The starting design is a 67-residue helical minibinder against an HNH endonuclease from Clostridia, of which the sequence here may be a single domain.

Target: MYYCEICNKEADIHHIVHRSEGGFDMEINYMYLCEEHHRGKNGPHHSLETDLIYKIRLQKKLYKILPKRYYSFKELSSILNISSNITKRITKDIKLYKEGYRKDDIILKIMGGSYYEEELLENLKLEKLYESIY

Starting design: TRAERYRASILDLIAQLAAAPPSDEARRAELYRQIDELMGAYHQFLPRREQRRREFGPESDALDDLQ

The predicted pose of the binder on its target:
Amino acid sequence: MYYCEICNKEADIHHIVHRSEGGFDMEINYMYLCEEHHRGKNGPHHSLETDLIYKIRLQKKLYKILPKRYYSFKELSSILNISSNITKRITKDIKLYKEGYRKDDIILKIMGGSYYEEELLENLKLEKLYESIY
Amino acid sequence: TRAERYRASILDLIAQLAAAPPSDEARRAELYRQIDELMGAYHQFLPRREQRRREFGPESDALDDLQ
Repeated sequence: MYYCEICNKEADIHHIVHRSEGGFDMEINYMYLCEEHHRGKNGPHHSLETDLIYKIRLQKKLYKILPKRYYSFKELSSILNISSNITKRITKDIKLYKEGYRKDDIILKIMGGSYYEEELLENLKLEKLYESIY
Repeated sequence: TRAERYRASILDLIAQLAAAPPSDEARRAELYRQIDELMGAYHQFLPRREQRRREFGPESDALDDLQ
């Protein structure tokens, strides 16, 4: 039984990077949200702001748990707590350097092919404010 | 950064617009003009990252996106 991280009602799994965006089945990519917070109008499927908040948070967490510049296949599986099958899918089309897989390439892949930085949220807030003055 | 400076300038102008008396039509019109001009310039520097999406594996399909 999962409980919503926001309201503690019964929840299901939300994929922060959606499956259609290339999101992987891994715990770090999960949130537990009730129907309202998951699929309601202010949830990540209907609110770009909410979606960006969760993705920016995920990317920051990934950079925090991956402080080195390069990682081996085995290190990635261990640190991310994922199976070798999932690690294989993450690393499939990523260049392997002498030092290992580059952190930025791994994080880009986990994030679905885009980086999510605070600037995106700042721009969205600016756009909403701009709309509000007309 | 340049993007940060544009955002700061636009925010300042919007604050001036909010503070301008409704009756000061010339001031408000000039502020709207300046805001529109800067927003246009700012959009040339906006990253396109959030608009780009792609699949990274064969396991994705449309029904799974409802989770």

All structures and binding effects below come from computation, and none is a laboratory measurement.

Binder helices 1 and 2 lie against the target's C-terminal helix. On helix 1, I10, L11, I14 and L17 cover a hydrophobic strip formed by target L126, L129 and I133, while R7 makes a salt bridge with target E119. On helix 2, Y32, I35 and M39 extend the packing to target Y130 and Y134, and Y32, D36, Y42 and H43 supply hydrogen bonds. Farther along, binder R49 meets target loop residues Y115 and E117, and the binder's tail reaches target R19, R39 and H45.

## Candidate 1: I14F

I14F, in helix 1, underperforms the starting design in silico. The isoleucine rests against target L129 and I133, and phenylalanine keeps both while also reaching Y130. However, the binder shifts, and its M39 comes away from target L126. The ring may be too bulky to fit without disturbing the packing nearby, and I14 stays.

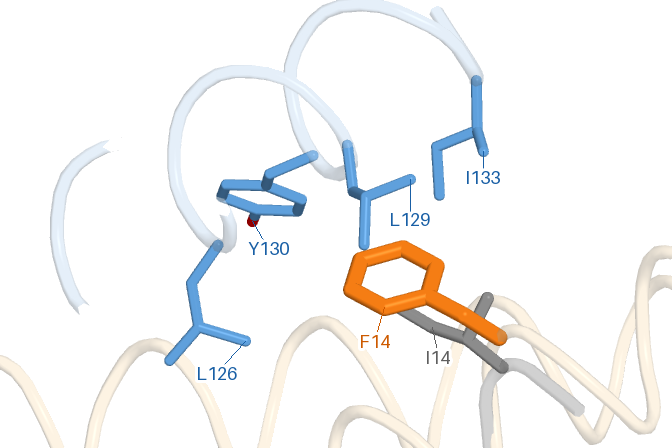
I14F beside target L126, L129, Y130 and I133, with the old side chain in gray, the new one in orange and target residues in blue. Only one of the repeated predictions is pictured each time, with dashes for its possible hydrogen bonds; the discussion ignores those that don't recur across predictions.

## Candidate 2: H43R

With H43R in helix 2, predicted performance is essentially unchanged. Histidine hydrogen-bonds to target E127 and lies against it. Arginine, in a shifted pose, forms a salt bridge with that glutamate and leans on target Y130. Either polar partner seems to suit E127, and the starting design remains the running best.

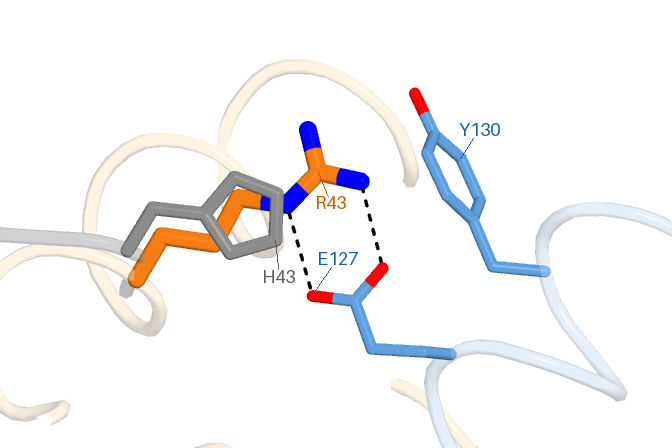
H43R with target E127 and Y130.

## Candidate 3: P47A and R53L

Two helix 2 mutations, P47A and R53L, together bring a predicted gain. Binder P47 only grazes target E119, and A47 has no lasting contact. Binder R53 has no stable partner, whereas L53 sits against target Y115. The pose also moves: binder R7 now packs against target E119, the backbone of binder F56 hydrogen-bonds to target R102, and binder P58 meets target Y63.

Proline lacks the backbone NH needed for helical hydrogen bonding, so alanine may let helix 2 take a better shape. This comparison alone cannot separate that effect from the new leucine contact. Both mutations enter the running best.

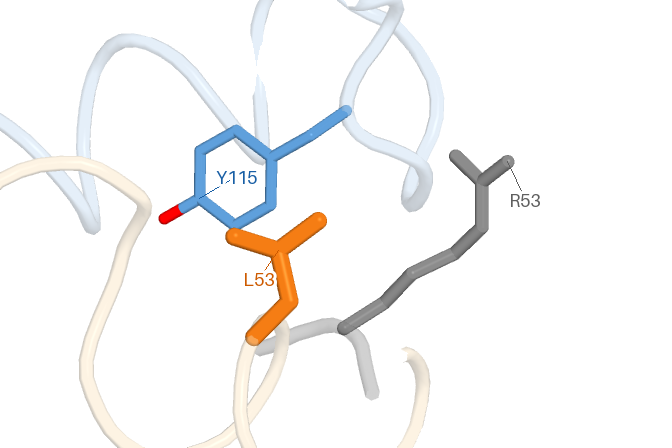
R53L near target Y115, with the old binder laid onto the new pose.

## Candidate 4: R54E and E59M

R54E in helix 2 and E59M in helix 3 leave the design level with the running best in silico. Binder R54 brushes target L108 and the G113 to Y115 loop. Binder E59 lies on target Y63 and pairs with K103, but also sits near the like charge of D104. Neither replacement holds a target contact. Relief of that repulsion might offset the lost salt bridge. Neither mutation is kept.

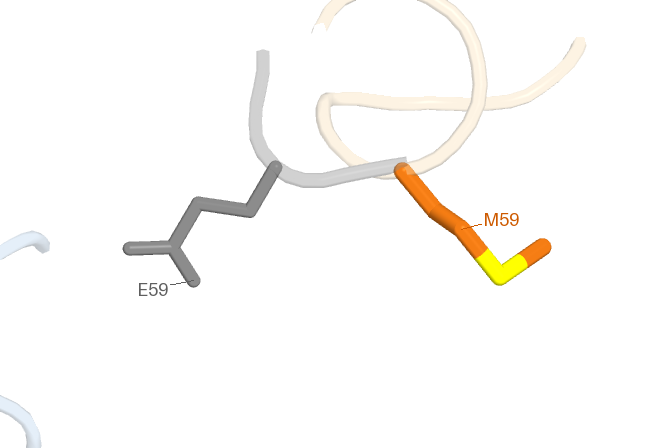
E59M, with the old binder laid onto the new pose and no target residue near enough to draw.

## Candidate 5: L11M and E55D

No predicted gain or loss follows from L11M in helix 1 combined with E55D in helix 2. Leucine packs against target L126, while methionine only skims L126 and L129. At binder position 55, both acids make glancing contact with target R102. These conservative changes appear to be tolerated, but they are not carried forward.

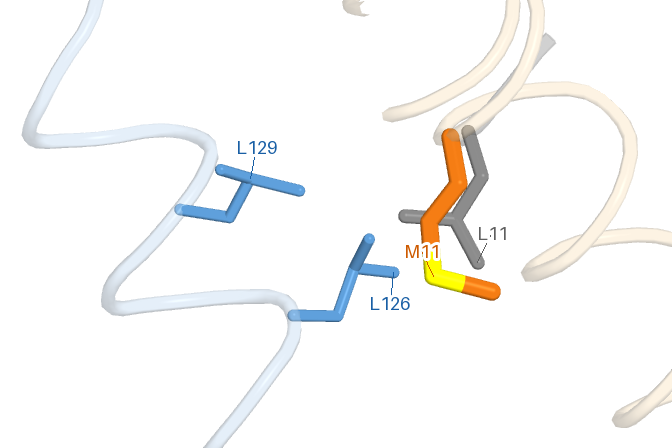
L11M with target L126 and L129.

## Candidate 6: R7H and E59Y

Pairing R7H with E59Y produces a large predicted loss. In the running best, binder R7 stretches across target E119, E122 and L126, with a salt bridge to E119 and a hydrogen bond to N123. Histidine, shorter and mostly neutral, keeps the other contacts but loses E119. Binder Y59 still lies on target Y63 but cannot form the salt bridge to K103, and binder F56 loses its backbone bond to target R102. Removing charge pairs at both sites plausibly explains the result, though each mutation's share is unknown.

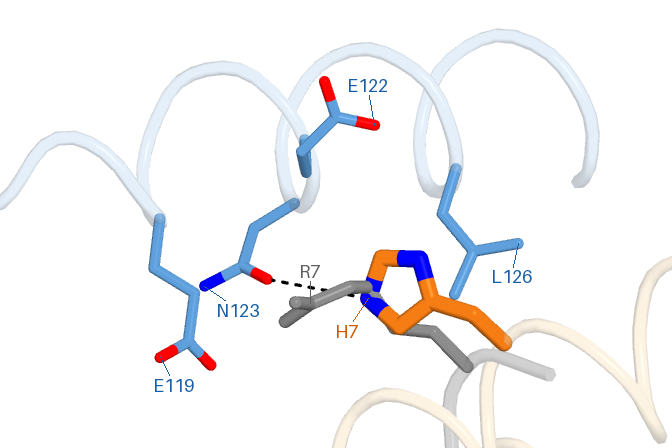
R7H with target E119, E122, N123 and L126.

## Candidate 7: Q44E and R48E

The candidate with Q44E and R48E performs about as well as the running best in silico. Neither helix 2 position engages the target steadily, before or after. The added negative charge seems to matter little at these sites, and the running best is unchanged.

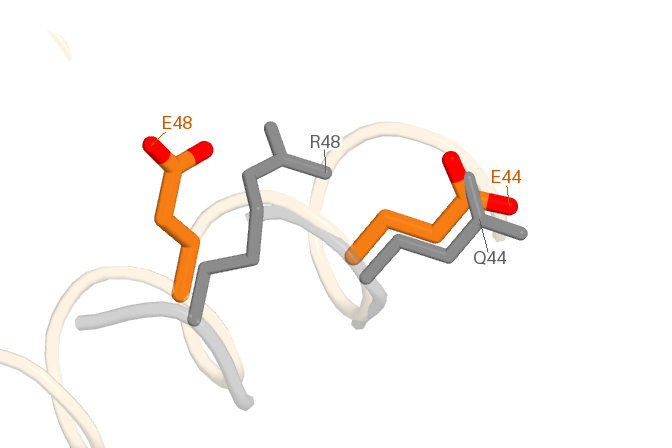
Q44E and R48E, with no target residue close enough to show.

## Candidate 8: D36M and F56Y

D36M and F56Y, both in helix 2, give a predicted loss. Binder D36 hydrogen-bonds to target Y130 and Y134, whose hydroxyls are natural partners for a carboxylate. Methionine gives up both bonds and merely brushes Y130. Binder Y56 lacks the backbone bond that F56 makes to target R102, touching R102 and D104 only lightly. Binder R7 and Y42 also lose their hydrogen bonds to target N123, although Y42 finds a new one to target E119. The weakened polar network is a likely cause, and either mutation could contribute.

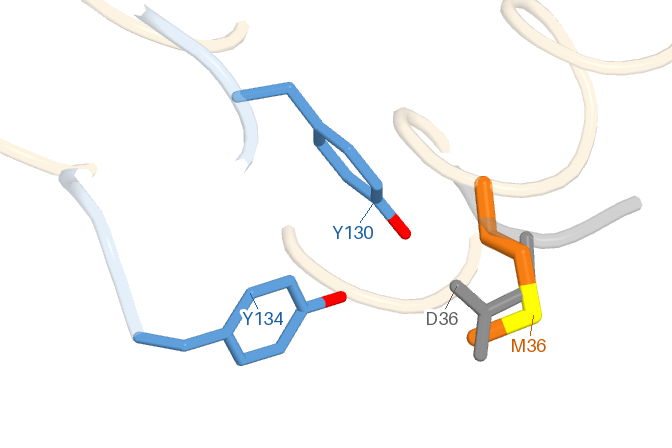
D36M with target Y130 and Y134.

## Candidate 9: I14Y

On its own, I14Y underperforms the running best by a wide margin in silico. Tyrosine retains the isoleucine's contacts with target L129 and I133, packs against Y130 and hydrogen-bonds to that residue's backbone. Elsewhere, binder R49 and L53 gain contacts with target E117, while binder R7 stops packing against target E119. These contacts do not explain so large a loss. Taken with I14F, it suggests that an aromatic ring fits this hydrophobic site poorly, perhaps more so when it carries a hydroxyl.

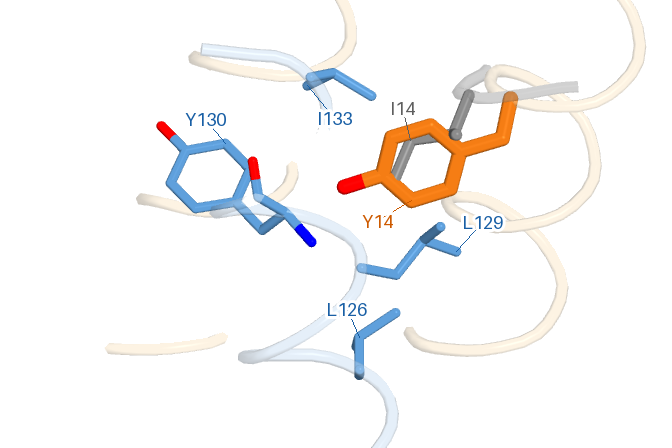
I14Y with target L126, L129, Y130 and I133.

## Candidate 10: E59W

The helix 3 mutation E59W leads to a predicted loss. Tryptophan gives up the glutamate's contacts with target Y63 and K103 and only grazes D104. Binder P58 moves from target Y63 to D104, and the backbone bond from binder F56 to target R102 disappears. Since the candidate containing E59M loses the K103 salt bridge without an overall penalty, the trouble may be a large ring unsettling its neighbors. The same backbone bond is missing in the candidate containing E59Y.

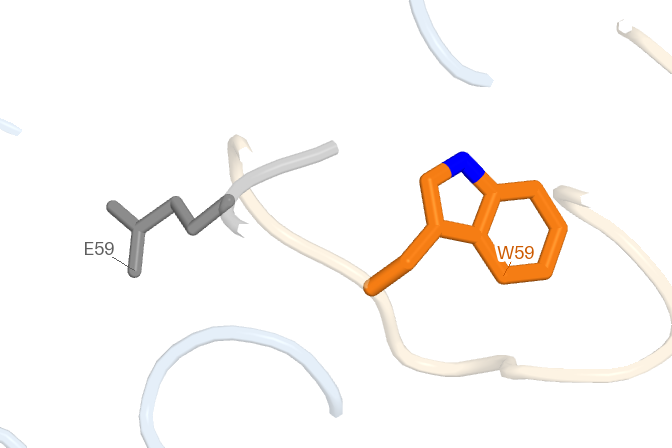
E59W, with the old binder laid onto the new pose and no target residue within drawing range.

## Candidate 11: R54T and G57M

R54T in helix 2, together with G57M in the following loop, makes no appreciable difference in silico. The original residues touch the target only lightly, R54 around target L108 and G113 to Y115, and G57 at target R102, D104 and Y115. The pose shifts, and neither new side chain finds a steady partner. Those light contacts appear dispensable, but the mutations are not adopted.

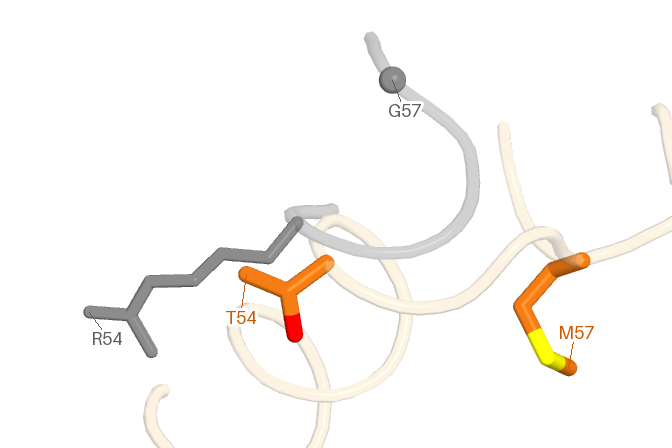
R54T and G57M, with the old binder laid onto the new pose and no target residue near enough to draw.

## Candidate 12: I14L

I14L roughly matches the running best in silico. Leucine holds on to target I133 but drops the isoleucine's contact with L129. An aliphatic side chain of the same size is thus tolerated where both aromatic ones fare worse, which suggests that fit matters more here than added contacts. The running best keeps I14.

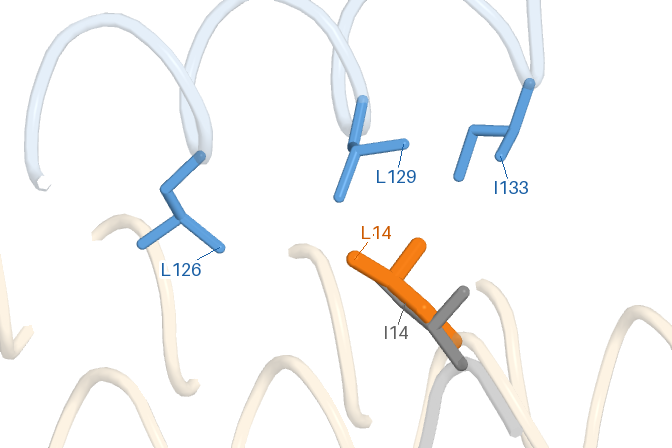
I14L with target L126, L129 and I133.

## Candidate 13: R7K and I35S

A large predicted loss accompanies R7K with I35S. Lysine preserves the positive charge, yet of the arginine's contacts with target E119, E122, N123 and L126 it keeps only the last. In helix 2, I35 packs against target Y130 and I133, which the small, polar serine scarcely reaches. Binder M39 also loses target L126. Both the missing guanidinium group and the thinner hydrophobic packing may contribute.

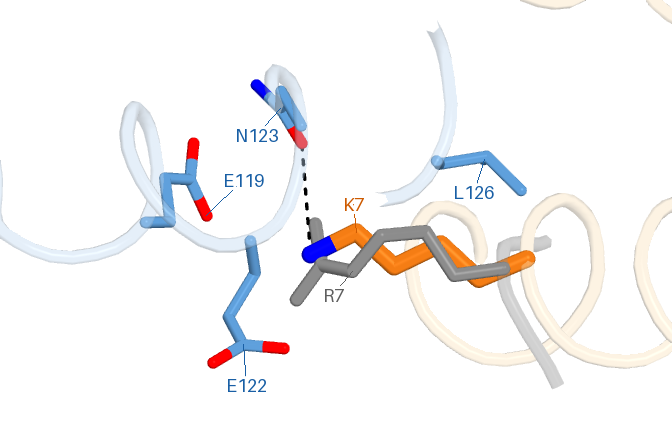
R7K with target E119, E122, N123 and L126.

## Candidate 14: Y32I and P58R

Y32I in helix 2 plus P58R in helix 3 underperforms in silico. Binder Y32 lies against target I133 and Y134 and hydrogen-bonds to the I133 backbone. Isoleucine, with no hydroxyl, retains only the Y134 contact. Binder P58 rests on target Y63 and Y115, while arginine settles on nothing. Binder R7 and L53 lose contacts too, so the loss may reflect loosening at several sites.

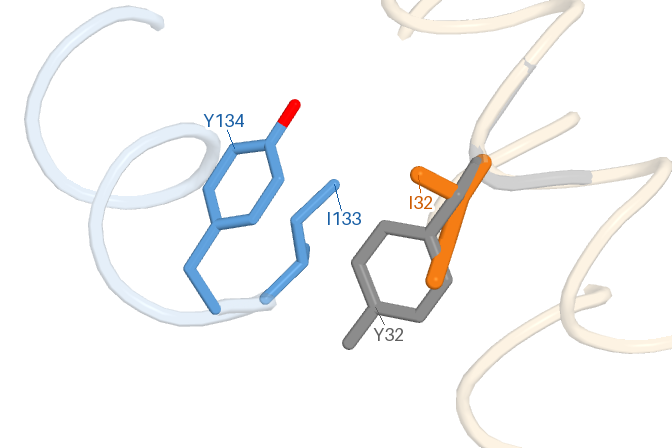
Y32I near target I133 and Y134, with the old binder laid onto the new pose.

## Candidate 15: R7N and Y32W

For R7N with Y32W, the predicted loss is large. The binder cannot be placed on the target with confidence, so its new contacts are unknown. On chemical grounds, asparagine cannot replace the salt bridge from binder R7 to target E119, and tryptophan is bulkier than tyrosine and may be unable to bond to the backbone of target I133. Either change could be responsible.

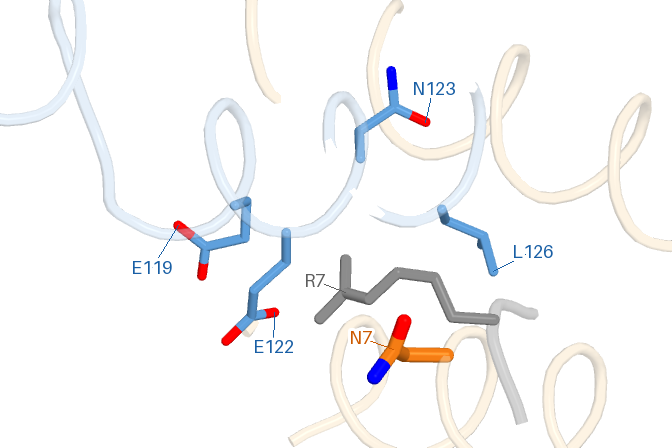
R7N with target E119, E122, N123 and L126.

## Candidate 16: L53R

L53R, which restores the original helix 2 residue, outperforms the running best in silico and replaces it. Leucine only packs against target Y115. Arginine keeps that contact and adds a salt bridge to target E117, so its long chain and charged tip seem well matched to a tyrosine beside an acid. Binder Y42, R54 and P58 gain packing against target N123, L108 and D104, respectively. Binder P58 and E59 leave target Y63, and binder R7 loses its bond to target N123.

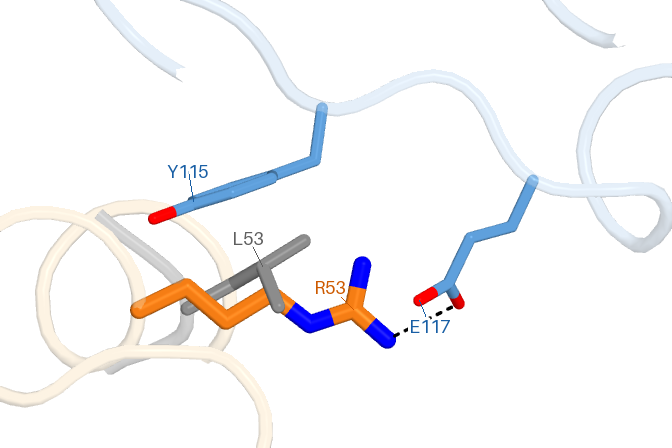
L53R with target Y115 and E117.

## The resulting design and what the predictions favor

The overall best is candidate 16: TRAERYRASILDLIAQLAAAPPSDEARRAELYRQIDELMGAYHQFLARREQRRREFGPESDALDDLQ

It far outperforms the starting design in silico and has a confidently modelled interface, yet it differs only by P47A. Since A47 shows no steady target contact, the benefit is probably indirect. A more regular helix 2 may be what brings binder R53, unengaged at the start, to target Y115 and E117.

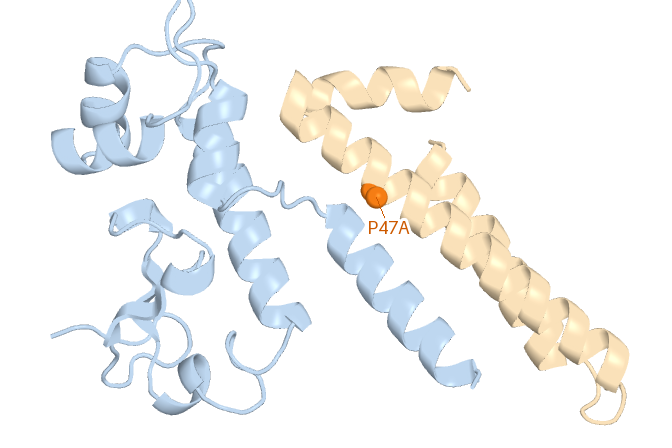
The final complex, with the target in pale blue, the binder in pale orange and the side chain changed by P47A as orange spheres.

The predictions favor a binder that covers target L126, L129, Y130 and I133 with nonaromatic hydrophobic side chains, here I10, L11, I14, L17, I35 and M39. Position 14 accepts isoleucine or leucine, while phenylalanine and tyrosine are best avoided.

Around this core, they favor binder R7 for target E119, Y32 for the backbone of target I133, and D36 for target Y130 and Y134, although the evidence for these and for I35 comes from paired mutations. Binder Y42 bonds to target N123, and histidine or arginine at binder position 43 serves target E127. Binder positions 44, 48, 54, 55 and 57 tolerate the changes tried.

Toward the target's loops, the predictions favor avoiding a large aromatic at binder position 59, placing alanine rather than proline at 47, and keeping arginine at 53 to engage target Y115 and E117 together.